The target is 7,8-dihydroneopterin aldolase from Alphaproteobacteria.

Target sequence: MAPKARSSRAAPQNLRRVFIRDLTLEAQIGIYPKERKRPQRVIVSIDMMVKEDRRPHGDEIAGVVSYEEAVHVAEAIASSGHINLVETLAERVAEACLKDRRVVSVRVRVEKPDIFRQAAGVGVEIERKRPGAARPERR

Starting binder sequence: GSEDVKEFIKELNENREKYSYLRMIAELIRALGKNGFSPEQIDRIIDEFARAYDSGGKFSELYPLVQ

Here is the predicted structure of the unmutated complex.
């Protein structure tokens, strides 16, 4: 008889904020003909809320969500073909990060820094939550 | 082409402990982009990759999608 030693039904919801600020990438992005000819600078910021296991088993890279991996995700998406809108780039980055079930929510900002001389940048920022985690409040 | 992507998926499967989950996703996106897959195809393949990973299943289930 080997009883289950752990009752893990209600694992603790310890959250960690994992972030990248102002990652500069080059992307083919925009709807204008000259934007299709050359990559342009975009600045991407990613902020993930990540749940952690109650009993981590060690210092293993396969077991953690890290900012380095979010950099790789953003780089891969920015280089994977032409993108029309900064919103689309932001959505794709957010969706890829949320493929990891431990990521509860993600905020992604994408800026074009070279559009107006008077502005440090223009762009969008979105926030997305894991489906089911964003259930509507009735009360 | 598709043969290059299949070889990459095989490498991921043989080296699961070497990569974090998000890193596998990033590298798969990169490989698919290099091999001319559309964003819609990439999204679909990544969804199936995530399902296989979560279930502990074989990544060879992706091969029909990358033909």
């Amino acid at each position: 008889m080997a009883p289950k030693a752990r009752s893990s039904r209600a694992a603790p919801q310890n959250l960690r904020r994992v972030f990248i600020r102002d990652l500069t990438l080059e992307a083919q992005i925009g709807i204008y003909p000259k934007e299709r000819k050359r990559p342009q600078r975009v600045i991407v910021s990613i902020d993930m809320m990540v749940k952690e296991d109650r009993r981590p088993h060690g210092d293993e890279i396969a077991g953690v969500v890290s900012y380095e991996e979010a950099v790789h995700v953003a780089e891969a998406i920015a280089s994977s073909g032409h993108i029309n809108l900064v919103e689309t780039l932001a959505e794709r980055v957010a969706e890829a990060c949320l493929k990891d079930r431990r990521v509860v929510s993600v905020r992604v900002r994408v800026e074009k820094p070279d559009i107006f001389r008077q502005a440090a940048g223009v762009g969008v920022e979105i926030e997305r939550k894991r489906p089911g985690a964003a259930r509507p409040e009735r009360r | 082409g598709s043969e290059d992507v299949k070889e990459f998926i095989k490498e991921l499967n043989e080296n699961r402990e070497k990569y974090s989950y998000l890193r596998m996703i990033a590298e798969l996106i990169r490989a698919l982009g290099k091999n001319g897959f559309s964003p819609e195809q990439i999204d679909r393949i990544i969804d199936e990759f995530a399902r296989a990973y979560d279930s502990g299943g074989k990544f060879s289930e992706l091969y029909p999608l990358v033909q």

All structures and binding outcomes here are computer predictions, and none was measured.

## Trial 1: D54F

The starting design served as the first baseline, the design to beat. D54F placed an aromatic ring in the binder's third helix, where aspartate had rested against the target's loop residue R101 and formed a salt bridge with it.

Once the swap was introduced, the design became a far weaker binder in the prediction, and it was discarded. The model could no longer place the binder with confidence, so the new contacts were unknown. Phenylalanine cannot pair its charge with arginine as aspartate does, and losing that attraction was a likely cause.

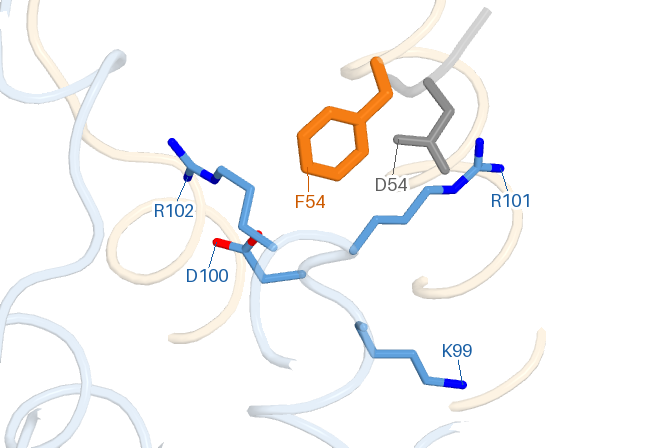
D54F is shown near target K99, D100, R101 and R102, with the old side chain in gray, the new one in orange and the target's residues in blue. Only one of the repeated predictions is pictured each time, with dashes for its possible hydrogen bonds; the text counts only contacts that most of the models share.

## Trial 2: R23M

R23M changed a residue in the binder's second helix that lay against E69 and H72, both on a target helix.

The computed binding call was essentially no change, and the baseline kept its arginine. Methionine touched the same target residues. Its long, flexible chain probably stood in for the hydrocarbon part of arginine, suggesting that a positive charge was dispensable here.

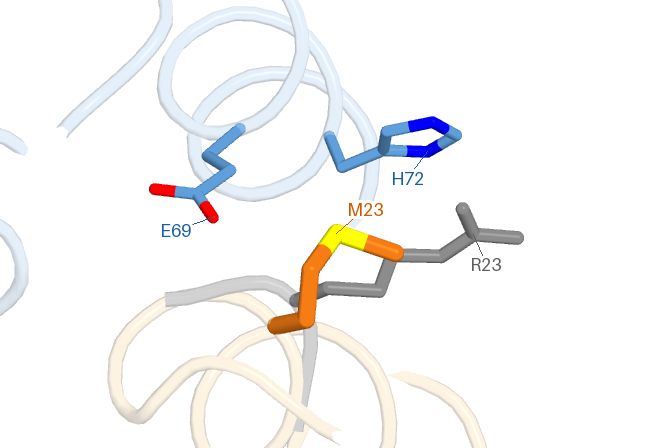
R23M is shown with target E69 and H72.

## Trial 3: R30Y/D54E

This trial combined R30Y with D54E. Binder R30, farther along the second helix, had packed against target A76, while D54 made the salt bridge to target R101.

The variant was predicted to bind more loosely than the baseline and was set aside. No reliable bound arrangement emerged. One swap traded a flexible cation for a ring and the other lengthened an acid, but this trial alone could not separate their effects.

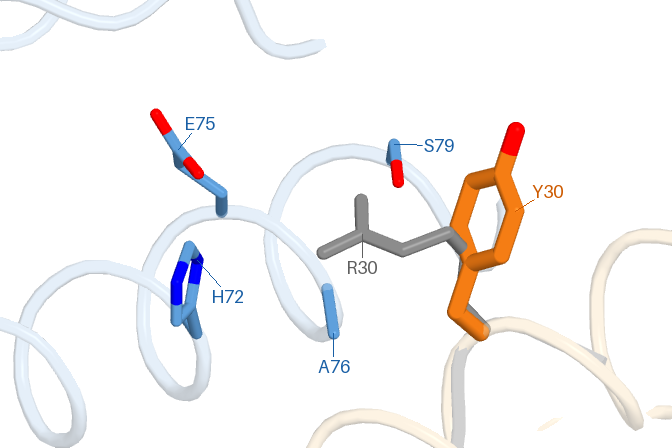
R30Y is shown beside target H72, E75, A76 and S79.

## Trial 4: L22F

L22F enlarged a hydrophobic residue in the binder's second helix. The leucine had nestled among target E69, C97 and D100.

In the model, the swap appeared to impair binding, so leucine stayed. The variant's position on the target was uncertain. A plausible reading was that leucine matched the space between these residues and a broad, rigid ring did not.

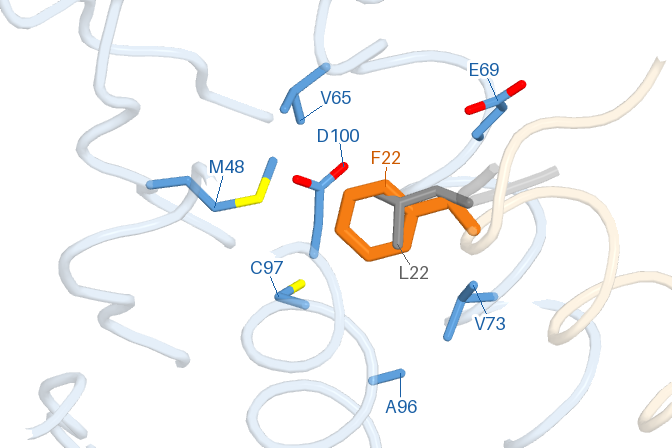
L22F is shown among target residues including E69, V73, C97 and D100.

## Trial 5: S20L

S20L altered the binder loop just before the second helix, where serine touched target E69 and formed a hydrogen bond with it.

With this swap, the predicted interaction was undermined, and the baseline stood. No dependable structure of the complex was obtained. Leucine has no hydroxyl to offer a carboxylate, so it probably gave up the hydrogen bond while crowding a polar spot with hydrocarbon.

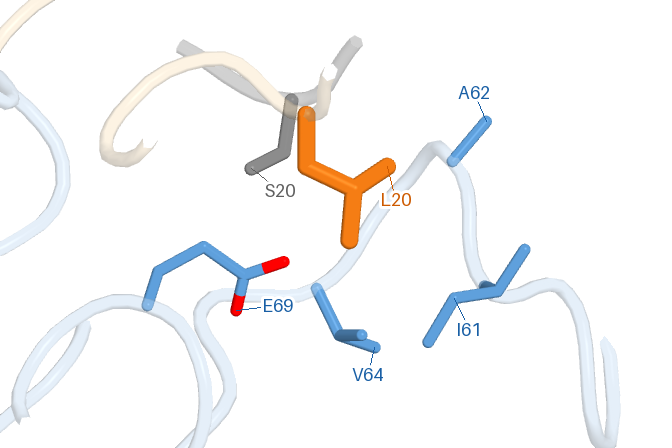
S20L is shown near target I61, A62, V64 and E69.

## Trial 6: D54E

D54E was now tested alone, lengthening by one carbon the binder acid that paired with target R101.

Once it was introduced, the design was predicted to bind neither more tightly nor more weakly, and aspartate was retained. Glutamate preserved both the packing and the salt bridge with R101, so charge seemed to matter more than exact length. The result also pointed to R30Y as the likelier source of the loss in trial 3.

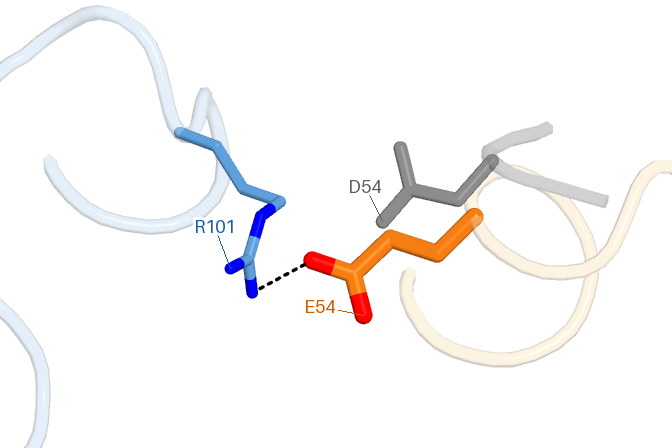
D54E is shown with target R101.

## Trial 7: R30T

R30T put a short, branched residue in place of the binder arginine that lay against target A76.

The computed call was a loss, and the swap was dropped. The model did not settle on a convincing complex. Threonine lacks arginine's reach and charge, either of which could have mattered beside A76 and the acidic target residue E75. It is also less favorable in a helix.

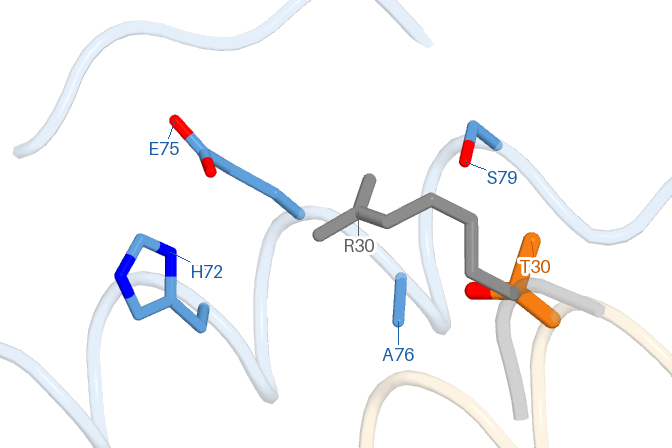
R30T is shown beside target H72, E75, A76 and S79.

## Trial 8: S20V/R23L

S20V/R23L made both binder neighbors of target E69 hydrophobic. S20 had supplied a hydrogen bond to it, and R23 had leaned on E69 and H72.

The variant was expected to bind far more loosely than the baseline and was not kept. Its contacts could not be read with confidence. Loss of the serine hydroxyl would fit the S20L result, but neither swap was tested alone, so a contribution from R23L remained possible.

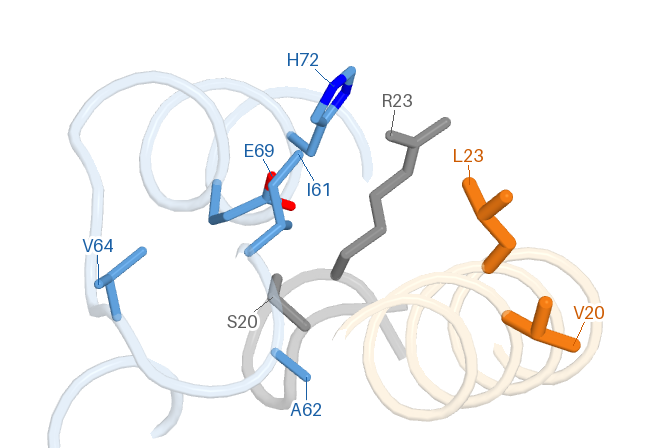
S20V/R23L is laid onto the baseline's pose near target I61, A62, V64, E69 and H72.

## Trial 9: R30L

R30L offered a helix-friendly hydrophobic side chain where binder R30 met target A76.

The swap appeared to impair predicted binding, and arginine again remained. The binder had no well-defined placement. Because leucine suits helices, poor helix formation could not explain all the losses here. Tyrosine, threonine and leucine all lacked a long, positively charged chain, which was the more likely requirement, although the baseline's contact with A76 did not itself show why.

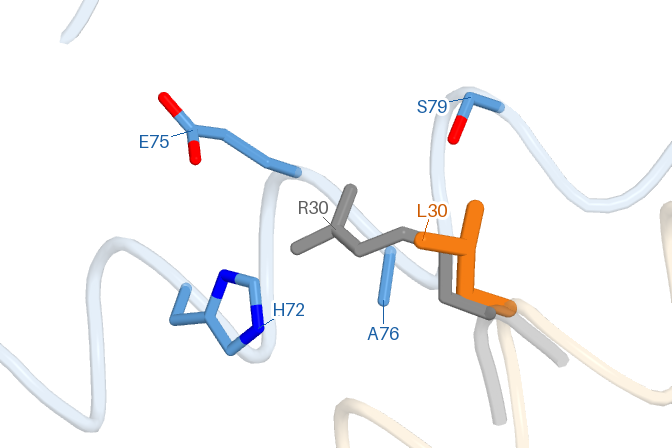
R30L is shown beside target H72, E75, A76 and S79.

## Trial 10: A26F

A26F introduced a large ring in the binder's second helix, where alanine's methyl group sat against target H72 and V73.

Owing to this swap, the modelled interaction was severely undermined, so alanine was kept. No trustworthy complex was predicted. An alanine that touches its partner implies closely spaced backbones, and phenylalanine probably could not fit without forcing the helices apart.

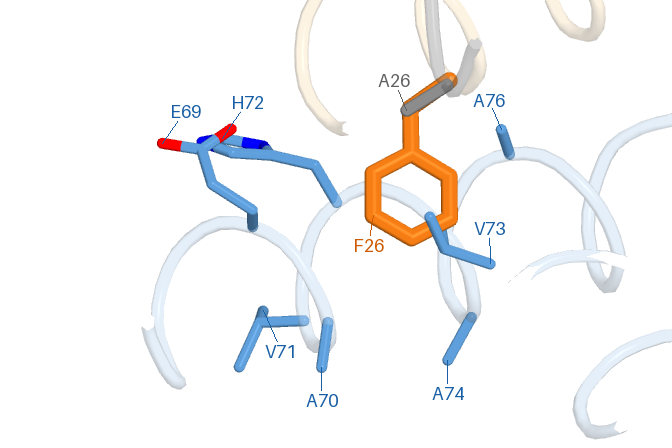
A26F is laid onto the baseline's pose among target residues including E69, H72, V73 and A76.

## Trial 11: P39N

P39N replaced a proline in the binder's third helix that had rested on the target's helical residue R92.

Once the swap was introduced, the design became a tighter binder in the prediction and took over as the baseline. Asparagine still packed against R92, and it also formed hydrogen bonds with R92, S80 and the backbone of H82. Its amide can both donate and accept hydrogen bonds, which proline's ring cannot, and this likely suited the polar groups where the target's loop met R92.

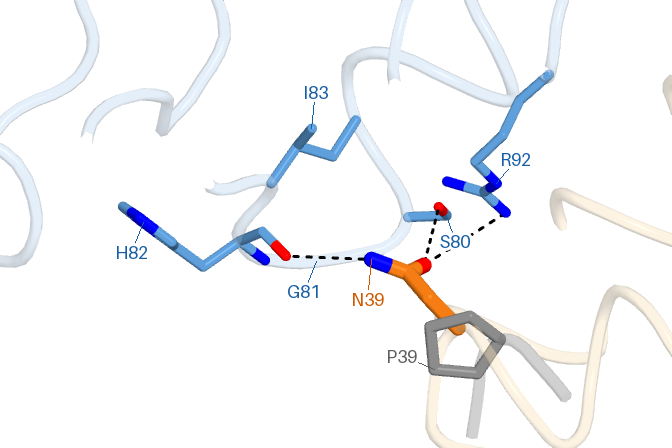
P39N is shown with target S80, G81, H82, I83 and R92.

## Trial 12: R23I/G33A

R23I/G33A changed both ends of the contact strip on the binder's second helix. In the new baseline, R23 lay against target E69 and H72 and formed a salt bridge with E69, while G33 only grazed target S80.

The computed call was a gain, and both swaps entered the baseline. I23 kept the packing on E69 and H72 without the salt bridge, and A33 now pressed against S80. Elsewhere, binder D43 gained packing against target R92, while binder S20 lost its packing against E69. Alanine may have filled a small gap and steadied the helix, and isoleucine may have offered a firmer surface, but their contributions could not be separated.

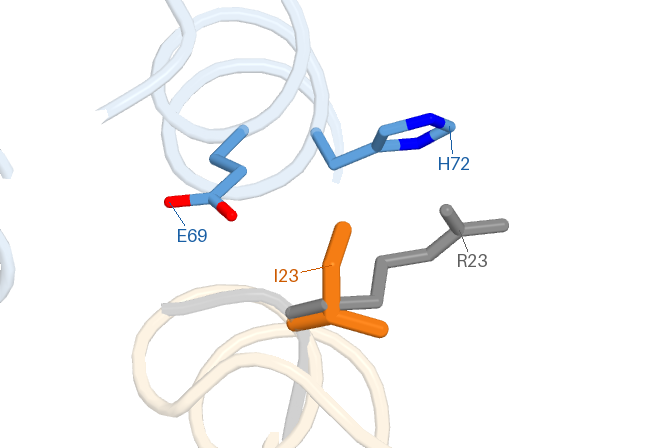
R23I is shown with target E69 and H72.

## Trial 13: D54K

D54K reversed the charge at binder position 54. In this baseline the aspartate still touched target R101, though without a clear salt bridge.

The variant was predicted to be a looser binder than the baseline and was rejected. Lysine found no lasting contact with the target, and binder D43 lost its packing against R92. Repulsion between lysine and R101 was a likely cause, consistent with glutamate being tolerated here while phenylalanine was not.

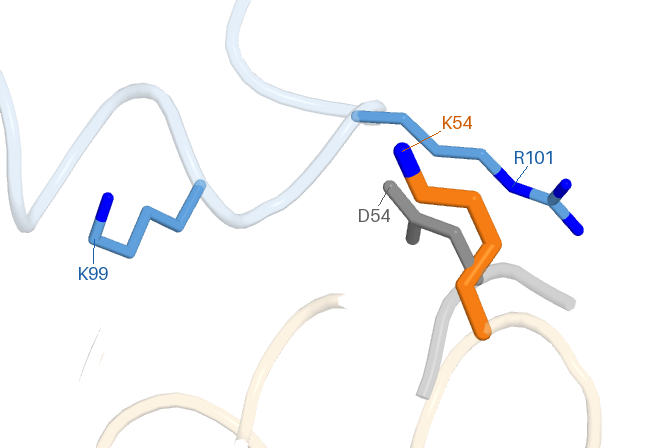
D54K is shown near target K99 and R101.

## Trial 14: D43V/A50Q

D43V/A50Q altered the binder's third helix. D43 had packed against target R92 and formed a salt bridge with it, and A50 had touched target K99.

The pair appeared to impair binding greatly in the model, and neither swap was carried forward. The bound structure was too uncertain to interpret. Valine removed the charge facing R92, and glutamine may have crowded K99. Either or both could have caused the loss.

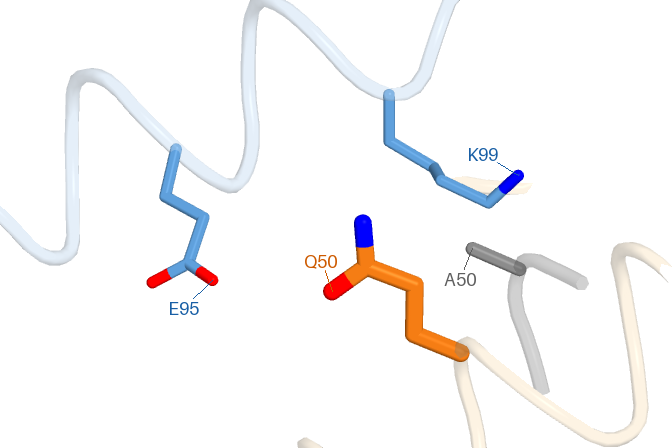
A50Q is shown near target E95 and K99.

## Trial 15: A26I

A26I placed a branched hydrophobic residue where the binder's alanine met target H72 and V73.

With this swap, the predicted interaction was badly undermined, and the baseline was unchanged. The model gave no credible placement for the binder. Isoleucine is smaller than phenylalanine but bulky right beside the backbone. Together, the two results suggested that this position had little room beyond a methyl group.

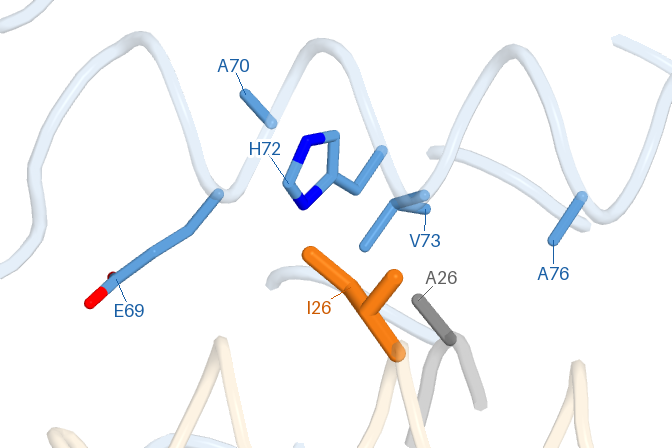
A26I is shown among target E69, A70, H72, V73 and A76.

## Trial 16: Y21I

Y21I exchanged an aromatic residue at the start of the binder's second helix for an aliphatic one. The tyrosine had lain against target K99 and D100.

Once it was introduced, the design was predicted to bind more tightly, and it became the baseline. Isoleucine touched the same residues, so the contacts alone did not explain the gain. Its more compact shape may have fitted better along the hydrocarbon portion of K99.

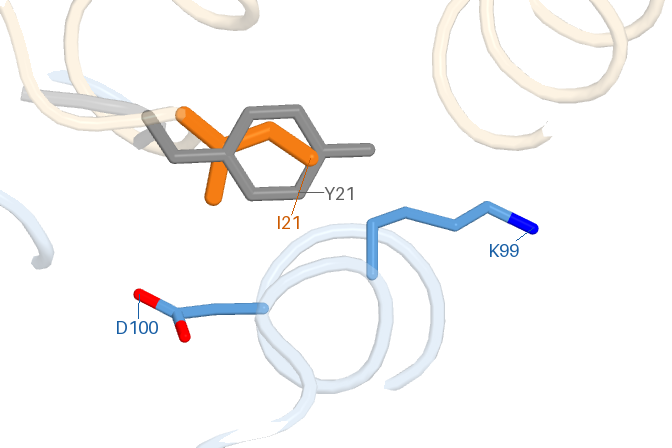
Y21I is shown with target K99 and D100.

## Trial 17: L22A/D43E

L22A/D43E shortened one binder side chain and lengthened another. L22 had sat among target E69, V73, C97 and D100, while D43 packed against target R92 and paired with its charge.

The computed call was a large loss, and both swaps were discarded. No confident complex was available to inspect. Alanine probably left a cavity where leucine had been, and glutamate may have misplaced the charge facing R92, but neither was tested separately.

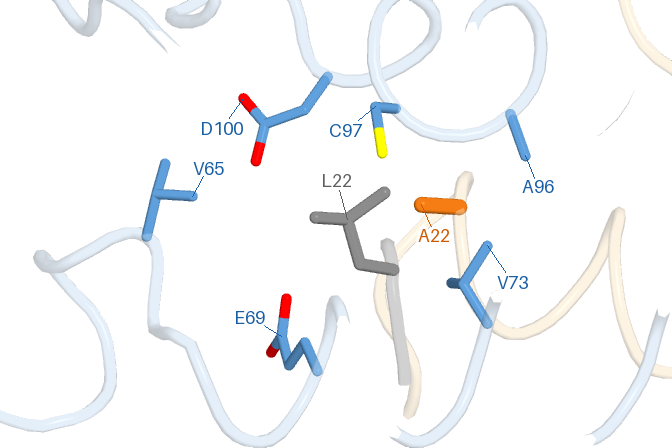
L22A is shown among target V65, E69, V73, A96, C97 and D100.

## The resulting design

The best design came from trial 16 and carried Y21I/R23I/G33A/P39N. It was predicted to bind far better than the starting design, with a confidently modelled interface.

Final binder sequence: GSEDVKEFIKELNENREKYSILIMIAELIRALAKNGFSNEQIDRIIDEFARAYDSGGKFSELYPLVQ

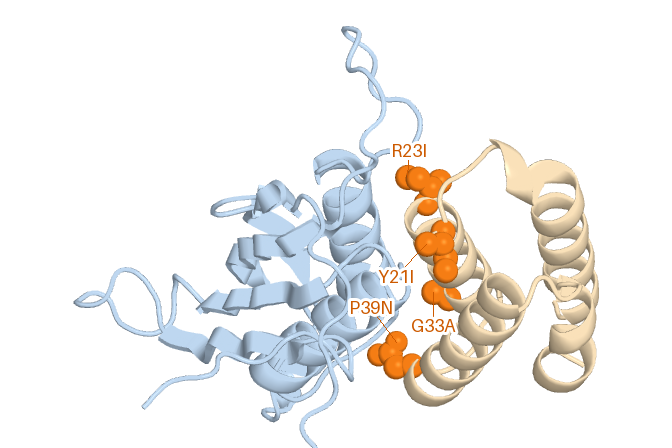
The whole final complex is shown with the target in pale blue, the binder in pale orange and the side chains that differ from the start as orange spheres.

Along the binder's second helix, the predictions favored closely fitted hydrophobic side chains. I21 and I25 lay against target K99, L22 sat among E69, V73, C97 and D100, and I29 covered A76 and I77. Position 26 needed to stay small opposite H72 and V73. I23 against E69 and H72 and A33 against S80 were favored as a pair.

Around that strip, the predictions favored polar groups matched to their target partners. S20 formed a hydrogen bond with E69, and N39 did so with S80, R92 and the H82 backbone. R30 formed a salt bridge with E75 in the final model, which may explain why uncharged replacements fared poorly. On the third helix, D43 paired with R92, D47 paired with K99 and A50 packed against K99, while an acid at position 54 suited R101.

The predictions argued against bulk at position 26, an aromatic ring at 22, hydrophobic replacements at 20, loss of arginine at 30, and an aromatic or positive residue at 54. Shrinking L22 or changing D43 or A50 also looked risky, though those swaps were only tested in pairs.